# Reshaping a minibinder for a primase/polymerase domain protein

The target is the DNA primase/polymerase bifunctional N-terminal domain-containing protein from Actinomycetes.

Target sequence: MPVSCLDSLRAAALSAAARGWHVFPLRPGDKRPAFPDHAEDRCARTDLRCRTGHTGWEGRATTDPQRITRAWQRIPYNIGIACGPSRLIVIDLDMPKPGTVLPAEWVTEGVRDGGDVFAVLCQRAGQPFPNTYTVSTASGGTHLYFRHPATGSPLRNTRGESGRGLGPLIDTRAHGGLVVAAGSVIGAHTYTVLDDTAPELLPRWLAEPLYPEPPRPAVPVVLGADRAGRYVRAAIDRTLTKLAGASEGGRNDALWMAAQSLGQLAAGGALTDQQVTDALEPAARSLGLTARETARTIRSGLTAGARNPRSVAA

Starting minibinder: MAFGWFEDYDPRELEKYLKEEIKNYKEEAKKDGGKNKKYLKIFFKFLEELLKDLKAYLKKGKSWFDRD

Predicted structure:
Amino acid sequence: MPVSCLDSLRAAALSAAARGWHVFPLRPGDKRPAFPDHAEDRCARTDLRCRTGHTGWEGRATTDPQRITRAWQRIPYNIGIACGPSRLIVIDLDMPKPGTVLPAEWVTEGVRDGGDVFAVLCQRAGQPFPNTYTVSTASGGTHLYFRHPATGSPLRNTRGESGRGLGPLIDTRAHGGLVVAAGSVIGAHTYTVLDDTAPELLPRWLAEPLYPEPPRPAVPVVLGADRAGRYVRAAIDRTLTKLAGASEGGRNDALWMAAQSLGQLAAGGALTDQQVTDALEPAARSLGLTARETARTIRSGLTAGARNPRSVAA
Amino acid sequence: MAFGWFEDYDPRELEKYLKEEIKNYKEEAKKDGGKNKKYLKIFFKFLEELLKDLKAYLKKGKSWFDRD
């Protein structure tokens, strides 16, 4: 690798850090985090940074210019930005892959790519296309950088293909996510700054659809004031707390375990299957599970729980 | 001696880790149809050099942050 390429990548990493963005190495010519990136299940906790819990690329990302200079001393790493620590929301306006079929409502709008979808969203909201920090990607798409709102829950990554987020061909990178920074190279293509305006605060009209649906008011579970009712209420509360703490990718499994646990009580007569559903469905929906997934998973868990009924003594 | 991104690791754990990662990158390089071959070679060479430097420091019985 030429020395000028290394110097350019180091300078780009330092420039990102000077903006307050937390950077870390990506493999040269690639989008994947560089070694070491050991998996949590293989972490022996002997690394000083992992003694109180596993720390991957997000926890190691830095703004320290001396550490960055040492990291880019010899290897032309590409540059990752950890969106969470950087307080960034990055909207990824993607190009369609060959064979991509857009939903009919978007075809009638004449859209061809994620930029077109985003322009339609702006028009529908009566808002101008934002003037913000903008990077062209190696695939021909566009990254729009925004500052994360100062208050509220951390925004999560979204994917347009999942039917969540802003729309088709639009991904969002936020807490737990990374973006490839400007100056990085993949093949013959460089991520290039198109607009170096400082990131604007994410406007509310964009932030609102990126949050999960607000929890629906739970249908009150009417429980007795006696000892059995207090036990069941405590069991529901503990179960909801565990479900709320589930990581992305594990939420369906957590919902199943919750339904199985409460299903044992339901089979034992302490509450009804409908009361279990009423307690769990709003929490599952607020975590981003669909109505269909939620219903199927709760039914499956209730069935499994019924195999091992638990009674509550009065 | 500059170990770059790894300078805050325990040196004996880093040695073990580097040996594993060099093995993994060798296997990845065999599967790569040349798409990233140039960059994999550079990165692999760096990992081997880093491991060599680390072993030299461990033989001296010093922390890799120490100086003579």

All structures and outcomes here come from computation, and none has been measured.

## 1. Tyr9Arg + Leu18Phe

The template, meaning the best design so far, is at first the starting binder, which has no reliable placement on the target and thus no assignable contacts. What would you expect Tyr9Arg in a loop and Leu18Phe in helix 1 to do to binding?

Probably weaken it, according to the prediction. One change trades a ring for a positive charge and the other adds bulk, but the variant's placement is also too uncertain to explain the loss.

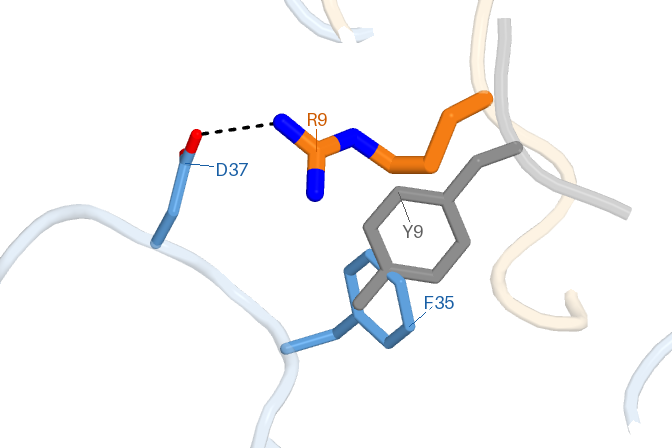
Tyr9Arg near target Phe35 and Asp37, with the old side chain gray, the new one orange and target residues blue. In every panel, a dashed line is a polar contact in that particular model; only those that persist from model to model count as bonds in the text.

## 2. Trp5Phe + Glu7Gln

In the binder's opening loop, Trp5Phe shrinks an aromatic side chain and Glu7Gln removes a negative charge. Does the pair reduce predicted binding?

Yes, it reduces it. The binder still finds no definite site, and the two effects cannot be separated.

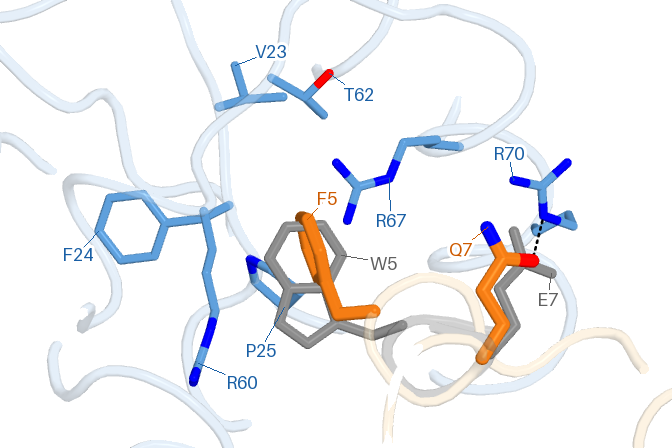
Trp5Phe + Glu7Gln with target residues including Phe24, Pro25, Arg60 and Arg67.

## 3. Phe43Val + Phe46Arg

Two rings on binder helix 2 give way to a small branched side chain and a long charged one. Is the predicted effect on affinity positive, negative or null?

Negative. Losing hydrophobic surface may matter, though there are no dependable contacts to confirm it.

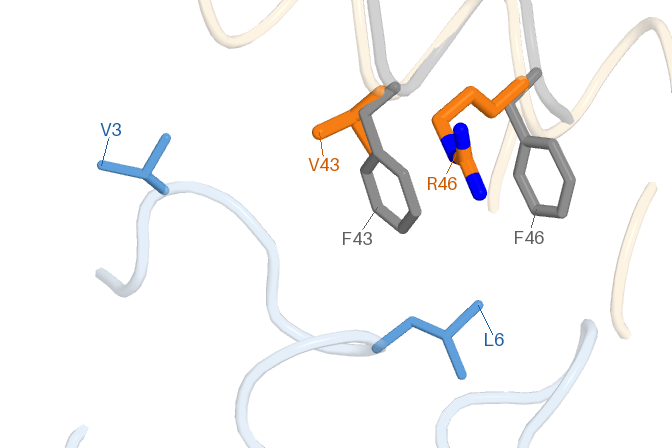
Phe43Val + Phe46Arg with target Val3 and Leu6.

## 4. Tyr9Asn + Asn36Ser

Two binder loop positions receive smaller polar side chains. Briefly: what happens to modelled binding?

It is impaired. The docking stays ambiguous, leaving the cause open.

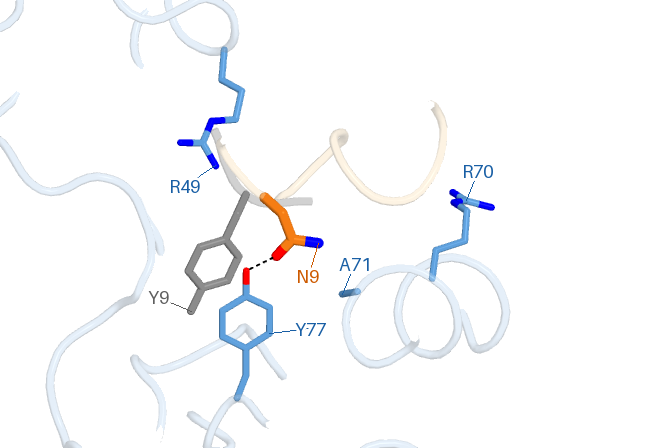
Tyr9Asn with target Arg49, Arg70, Ala71 and Tyr77.

## 5. Trp5Pro + Tyr9Arg + Tyr25Glu

Aromatic residues are replaced in the binder's opening loop and at position 25 of helix 1. Is this variant expected to keep, gain or lose binding?

It is likely to lose binding. The missing rings could have offered packing surface, but without a trustworthy complex that is a guess.

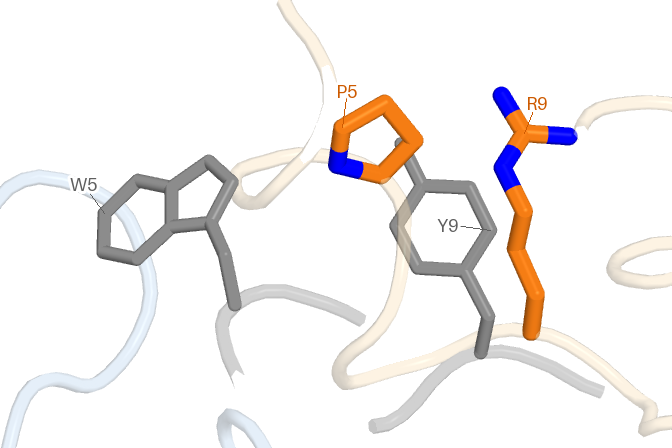
Trp5Pro + Tyr9Arg, with no target residue near enough to draw.

## 6. Glu7Phe + Asp53Glu

Glu7Phe puts a ring in place of a loop acid, while Asp53Glu lengthens an acid on helix 2. May I ask whether this loosens the binder's hold?

Yes, the predicted hold is reduced. No clear binding arrangement emerges to say why.

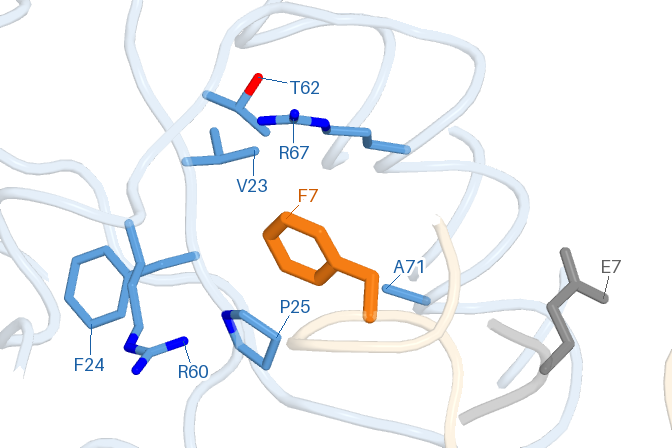
Glu7Phe with target residues including Phe24, Pro25, Arg60 and Arg67.

## 7. Tyr9Arg + Tyr25Phe

The binder's loop arginine returns, now with the removal of a hydroxyl from helix 1. What would you expect this to do to binding strength?

Probably weaken it, the model says, again without a settled placement. Every variant replacing binder Tyr9 so far fares worse, which hints that it is useful, although none changes it alone.

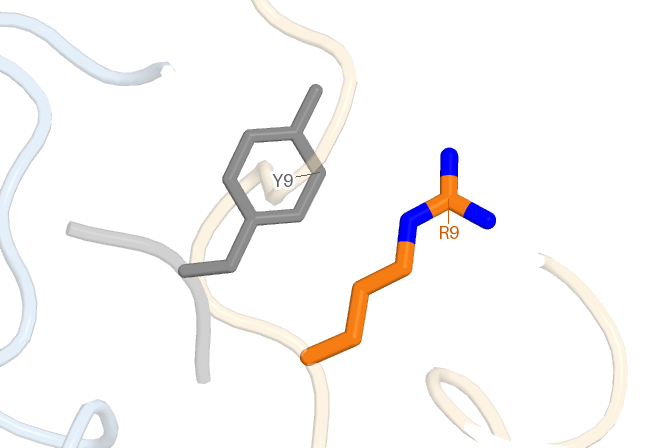
Tyr9Arg, with no target residue within drawing range.

## 8. Glu13Asp + Tyr39Met + Ser63Pro

The binder gets a shorter acid on helix 1, a flexible side chain on helix 2 and a proline in its closing loop. Does this reduce predicted binding?

No, it holds at about the same level. The binder's position remains unresolved, and the template stays.

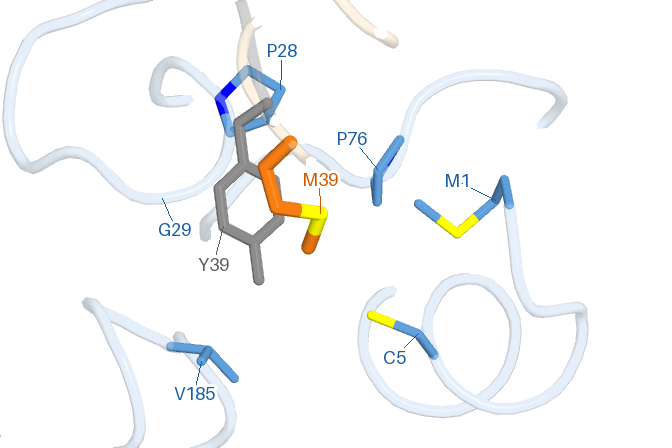
Tyr39Met with target residues including Cys5, Pro28, Gly29 and Pro76.

## 9. Glu13Val + Asn36Arg

Binder helix 1 loses a negative charge and a loop gains a positive one. Is the computed effect on affinity positive, negative or null?

Roughly null. Shifting the charge yields no convincing interface, and neither change is kept.

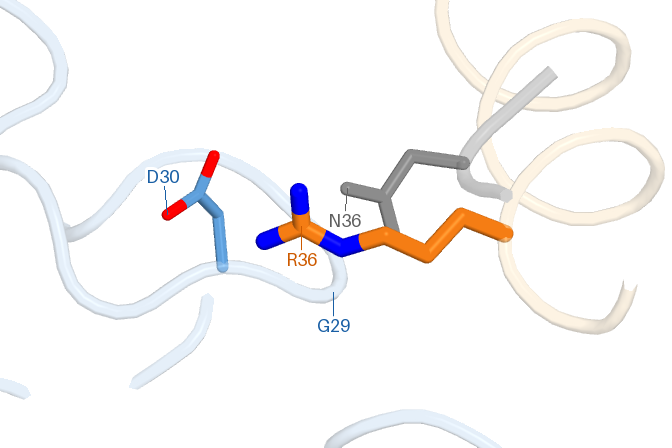
Asn36Arg with target Gly29 and Asp30.

## 10. Trp5Leu + Asp8Gln + Tyr39Val

Aliphatic side chains replace rings in the binder's opening loop and helix 2, and a loop acid becomes an amide. In short: how does predicted binding respond?

It suffers. The modelled complex is too doubtful to single out a cause.

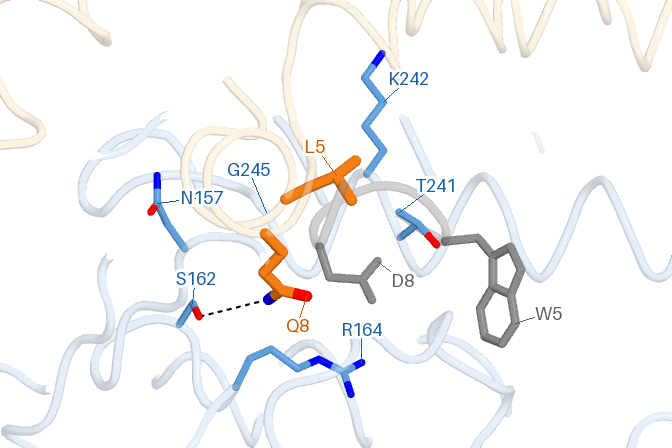
Trp5Leu + Asp8Gln with target residues including Asn157, Arg164 and Lys242.

## 11. Glu13Lys + Asp53Asn

One binder charge is reversed on helix 1 and another neutralized on helix 2. Should we expect the variant to keep, gain or lose binding?

It is predicted to lose binding. With its location still uncertain, no particular repulsion can be blamed.

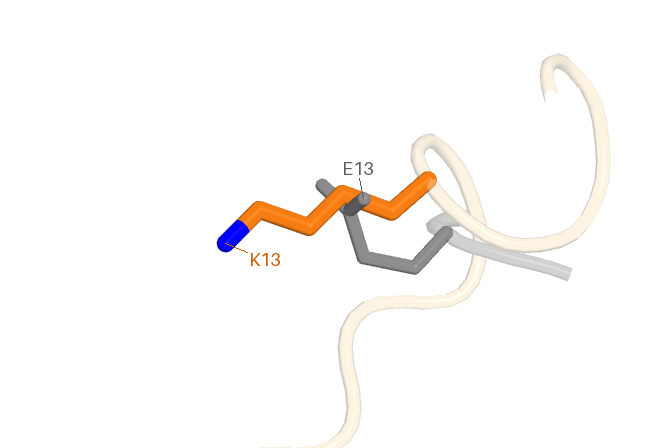
Glu13Lys, with no target residue close enough to show.

## 12. Gly4Pro + Trp5Phe

In the opening loop of the still unplaced template, flexible glycine becomes proline and the neighbouring tryptophan becomes phenylalanine. Does this reduce how well the binder holds on?

No, the predicted hold becomes far firmer, and this variant becomes the template. The binder now has a well-defined position. Its Pro4 rests against target Arg70 and Ala71, while its Phe5 nestles among target Phe24, Pro25, Phe35, Arg60, Thr62, Arg67 and Ala71.

Proline may stiffen the loop so that the ring fits this pocket of hydrophobic groups and arginine stems. Neither change is tested alone, however. Trp5Phe fares worse alongside Glu7Gln in variant 2, so its value appears to depend on its neighbours.

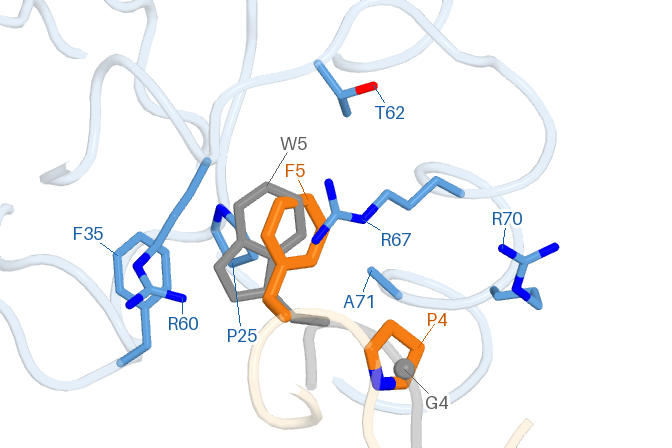
Gly4Pro + Trp5Phe with target residues including Pro25, Phe35, Arg60, Arg70 and Ala71.

## 13. Ala2Val + Glu21Gln + Phe43His

In the template, loop residue Ala2 grazes target Arg74, and Glu21 on helix 1 forms a salt bridge with target Arg27. Binder Phe43, on helix 2, lies against target Arg27, Pro28, Ala34 and Tyr77. What would you expect these changes to do to binding?

Weaken it greatly, by the prediction, and the defined placement disappears. Glutamine cannot pair charges with arginine, and histidine is more polar than phenylalanine, so both may undermine the patch around target Arg27. A contribution from Ala2Val cannot be excluded.

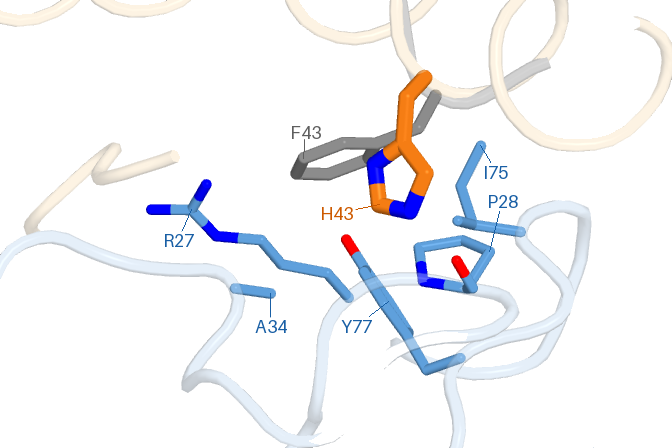
Phe43His with target Arg27, Pro28, Ala34, Ile75 and Tyr77.

## 14. Asp8Gly + Tyr17Trp + Lys38Glu

Binder loop residue Asp8 forms a salt bridge with target Arg60. On helix 1, Tyr17 hydrogen-bonds to the backbone of target Ala34 and leans on target Phe35 and Pro36. On helix 2, Lys38 touches target Met1. Does replacing all three reduce predicted binding?

No, it increases it, and all three changes enter the template. Binder Trp17 keeps the packing against target Phe35 and Pro36 without the hydrogen bond. Binder Gly8 gives up the salt bridge and only brushes target Arg49, while Glu38 hardly reaches target Met1. Elsewhere, the backbone of binder Phe5 gains a hydrogen bond to target Arg60, and binder Glu13 no longer sits near the like-charged target Asp47.

A broader ring, a more pliable loop and less repulsion may together outweigh the lost bonds, but their shares are unknown.

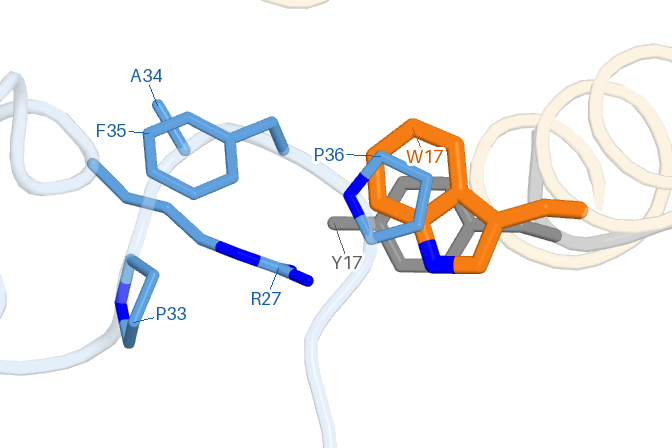
Tyr17Trp with target Arg27, Pro33, Ala34, Phe35 and Pro36.

## 15. Tyr39Met + Lys60Thr

On binder helix 2, Tyr39 sits against target Cys5, Pro28 and Gly29, whereas Lys60 makes no lasting contact. Is the expected effect on affinity positive, negative or null?

About null, so the template is unchanged. Binder Met39 meets target Pro76 instead, and binder Tyr9 gains contact with target Asp47. The new packing may simply offset the old.

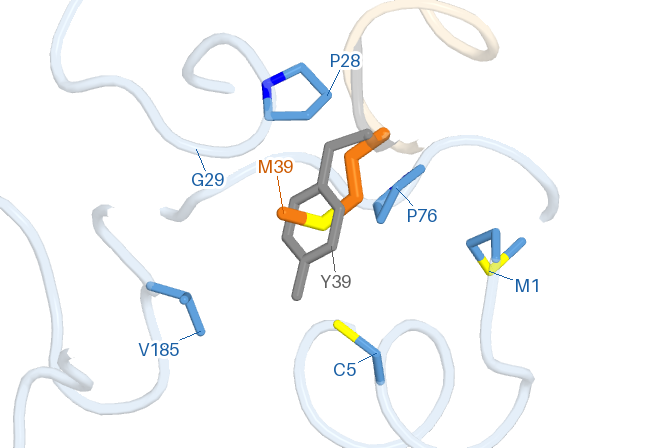
Tyr39Met with target Met1, Cys5, Pro28, Gly29, Pro76 and Val185.

## 16. Glu7Ala + Leu40Pro + Glu49Arg

Binder loop residue Glu7 forms a salt bridge with target Arg67, and its backbone hydrogen-bonds to target Arg49 and Arg60. On binder helix 2, Leu40 has no consistent partner in the target, and Glu49 pairs with target Arg74. Briefly: what becomes of modelled binding?

It is badly impaired, and the binder can no longer be placed reliably. Both salt bridges lose their acids, the new arginine may repel target Arg74, and proline may disrupt the helix. Any of these could contribute.

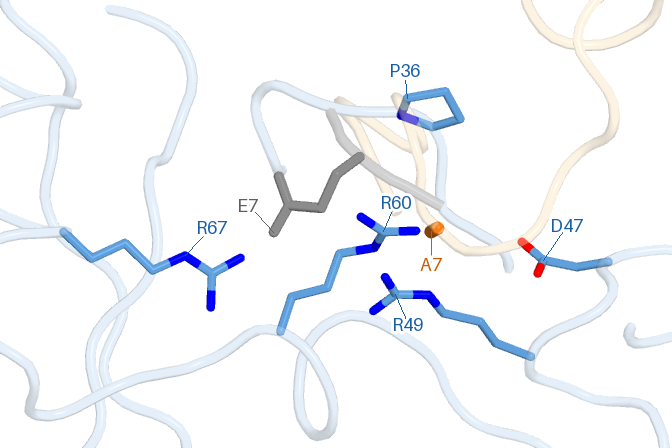
Glu7Ala with target Pro36, Asp47, Arg49, Arg60 and Arg67.

## 17. Phe3Tyr + Tyr39Met

Binder loop residue Phe3 has no stable contact, while binder Tyr39 touches target Cys5, Pro28 and Gly29. Is this variant expected to keep, gain or lose binding?

It is likely to keep about the same binding, and the template stands. Binder Tyr3 also finds no regular partner, and Met39 settles against target Met1, Pro28 and Pro76. As in variant 15, this largely nonpolar patch seems to accept either side chain.

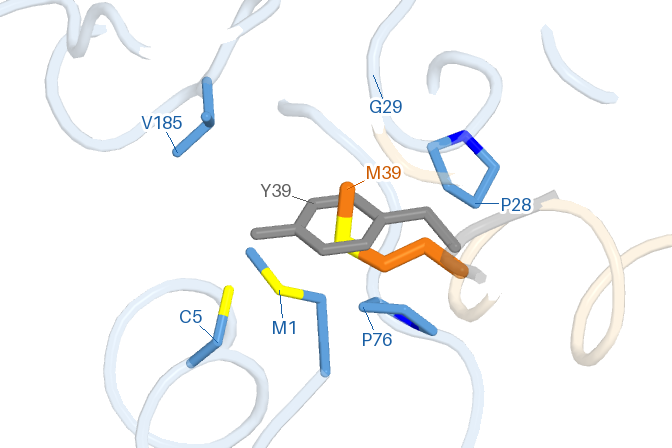
Tyr39Met with target residues including Met1, Cys5, Pro28 and Pro76.

## What the target wants

The best design is variant 14, carrying Gly4Pro + Trp5Phe + Asp8Gly + Tyr17Trp + Lys38Glu. It is predicted to bind far better than the start, with a confidently modelled interface.

Final sequence: MAFPFFEGYDPRELEKWLKEEIKNYKEEAKKDGGKNKEYLKIFFKFLEELLKDLKAYLKKGKSWFDRD

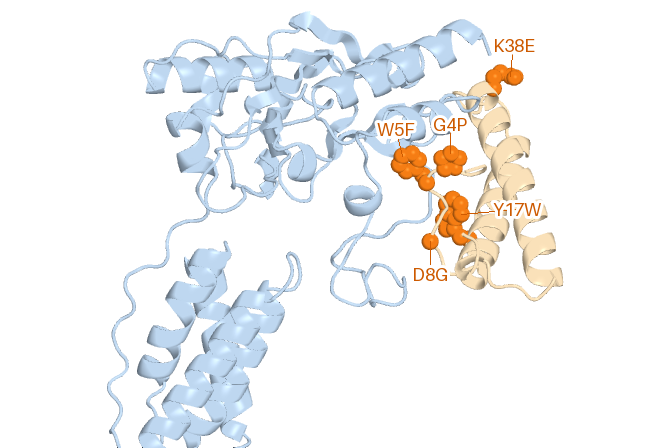
The final complex, with the target pale blue, the binder pale orange and side chains that differ from the start as orange spheres.

The predictions favor an opening loop with Pro4 and Phe5 together, seating the ring by target Phe24, Pro25 and Phe35. Binder Phe6, Tyr9, Leu14 and Trp17 supply aromatic or hydrophobic cover for the target's Phe35 and Pro36 patch, with Tyr9 also hydrogen-bonding to target Arg60 and the Pro36 backbone. On helix 2, hydrophobic Ile42, Phe43 and Phe46 meet the target stretch from Ile75 to Tyr77, and binder position 39 accepts tyrosine or methionine.

Around this packing, the predictions favor acids: binder Glu7, Glu21 and Glu49 pair with target Arg67, Arg27 and Arg74, respectively. Not every salt bridge appears necessary, since the design improves in a variant lacking Asp8.

Although the evidence comes from combined changes, the predictions argue against removing those three glutamates, replacing the rings at binder positions 9, 43 and 46 with small or polar side chains, or putting proline into helix 2.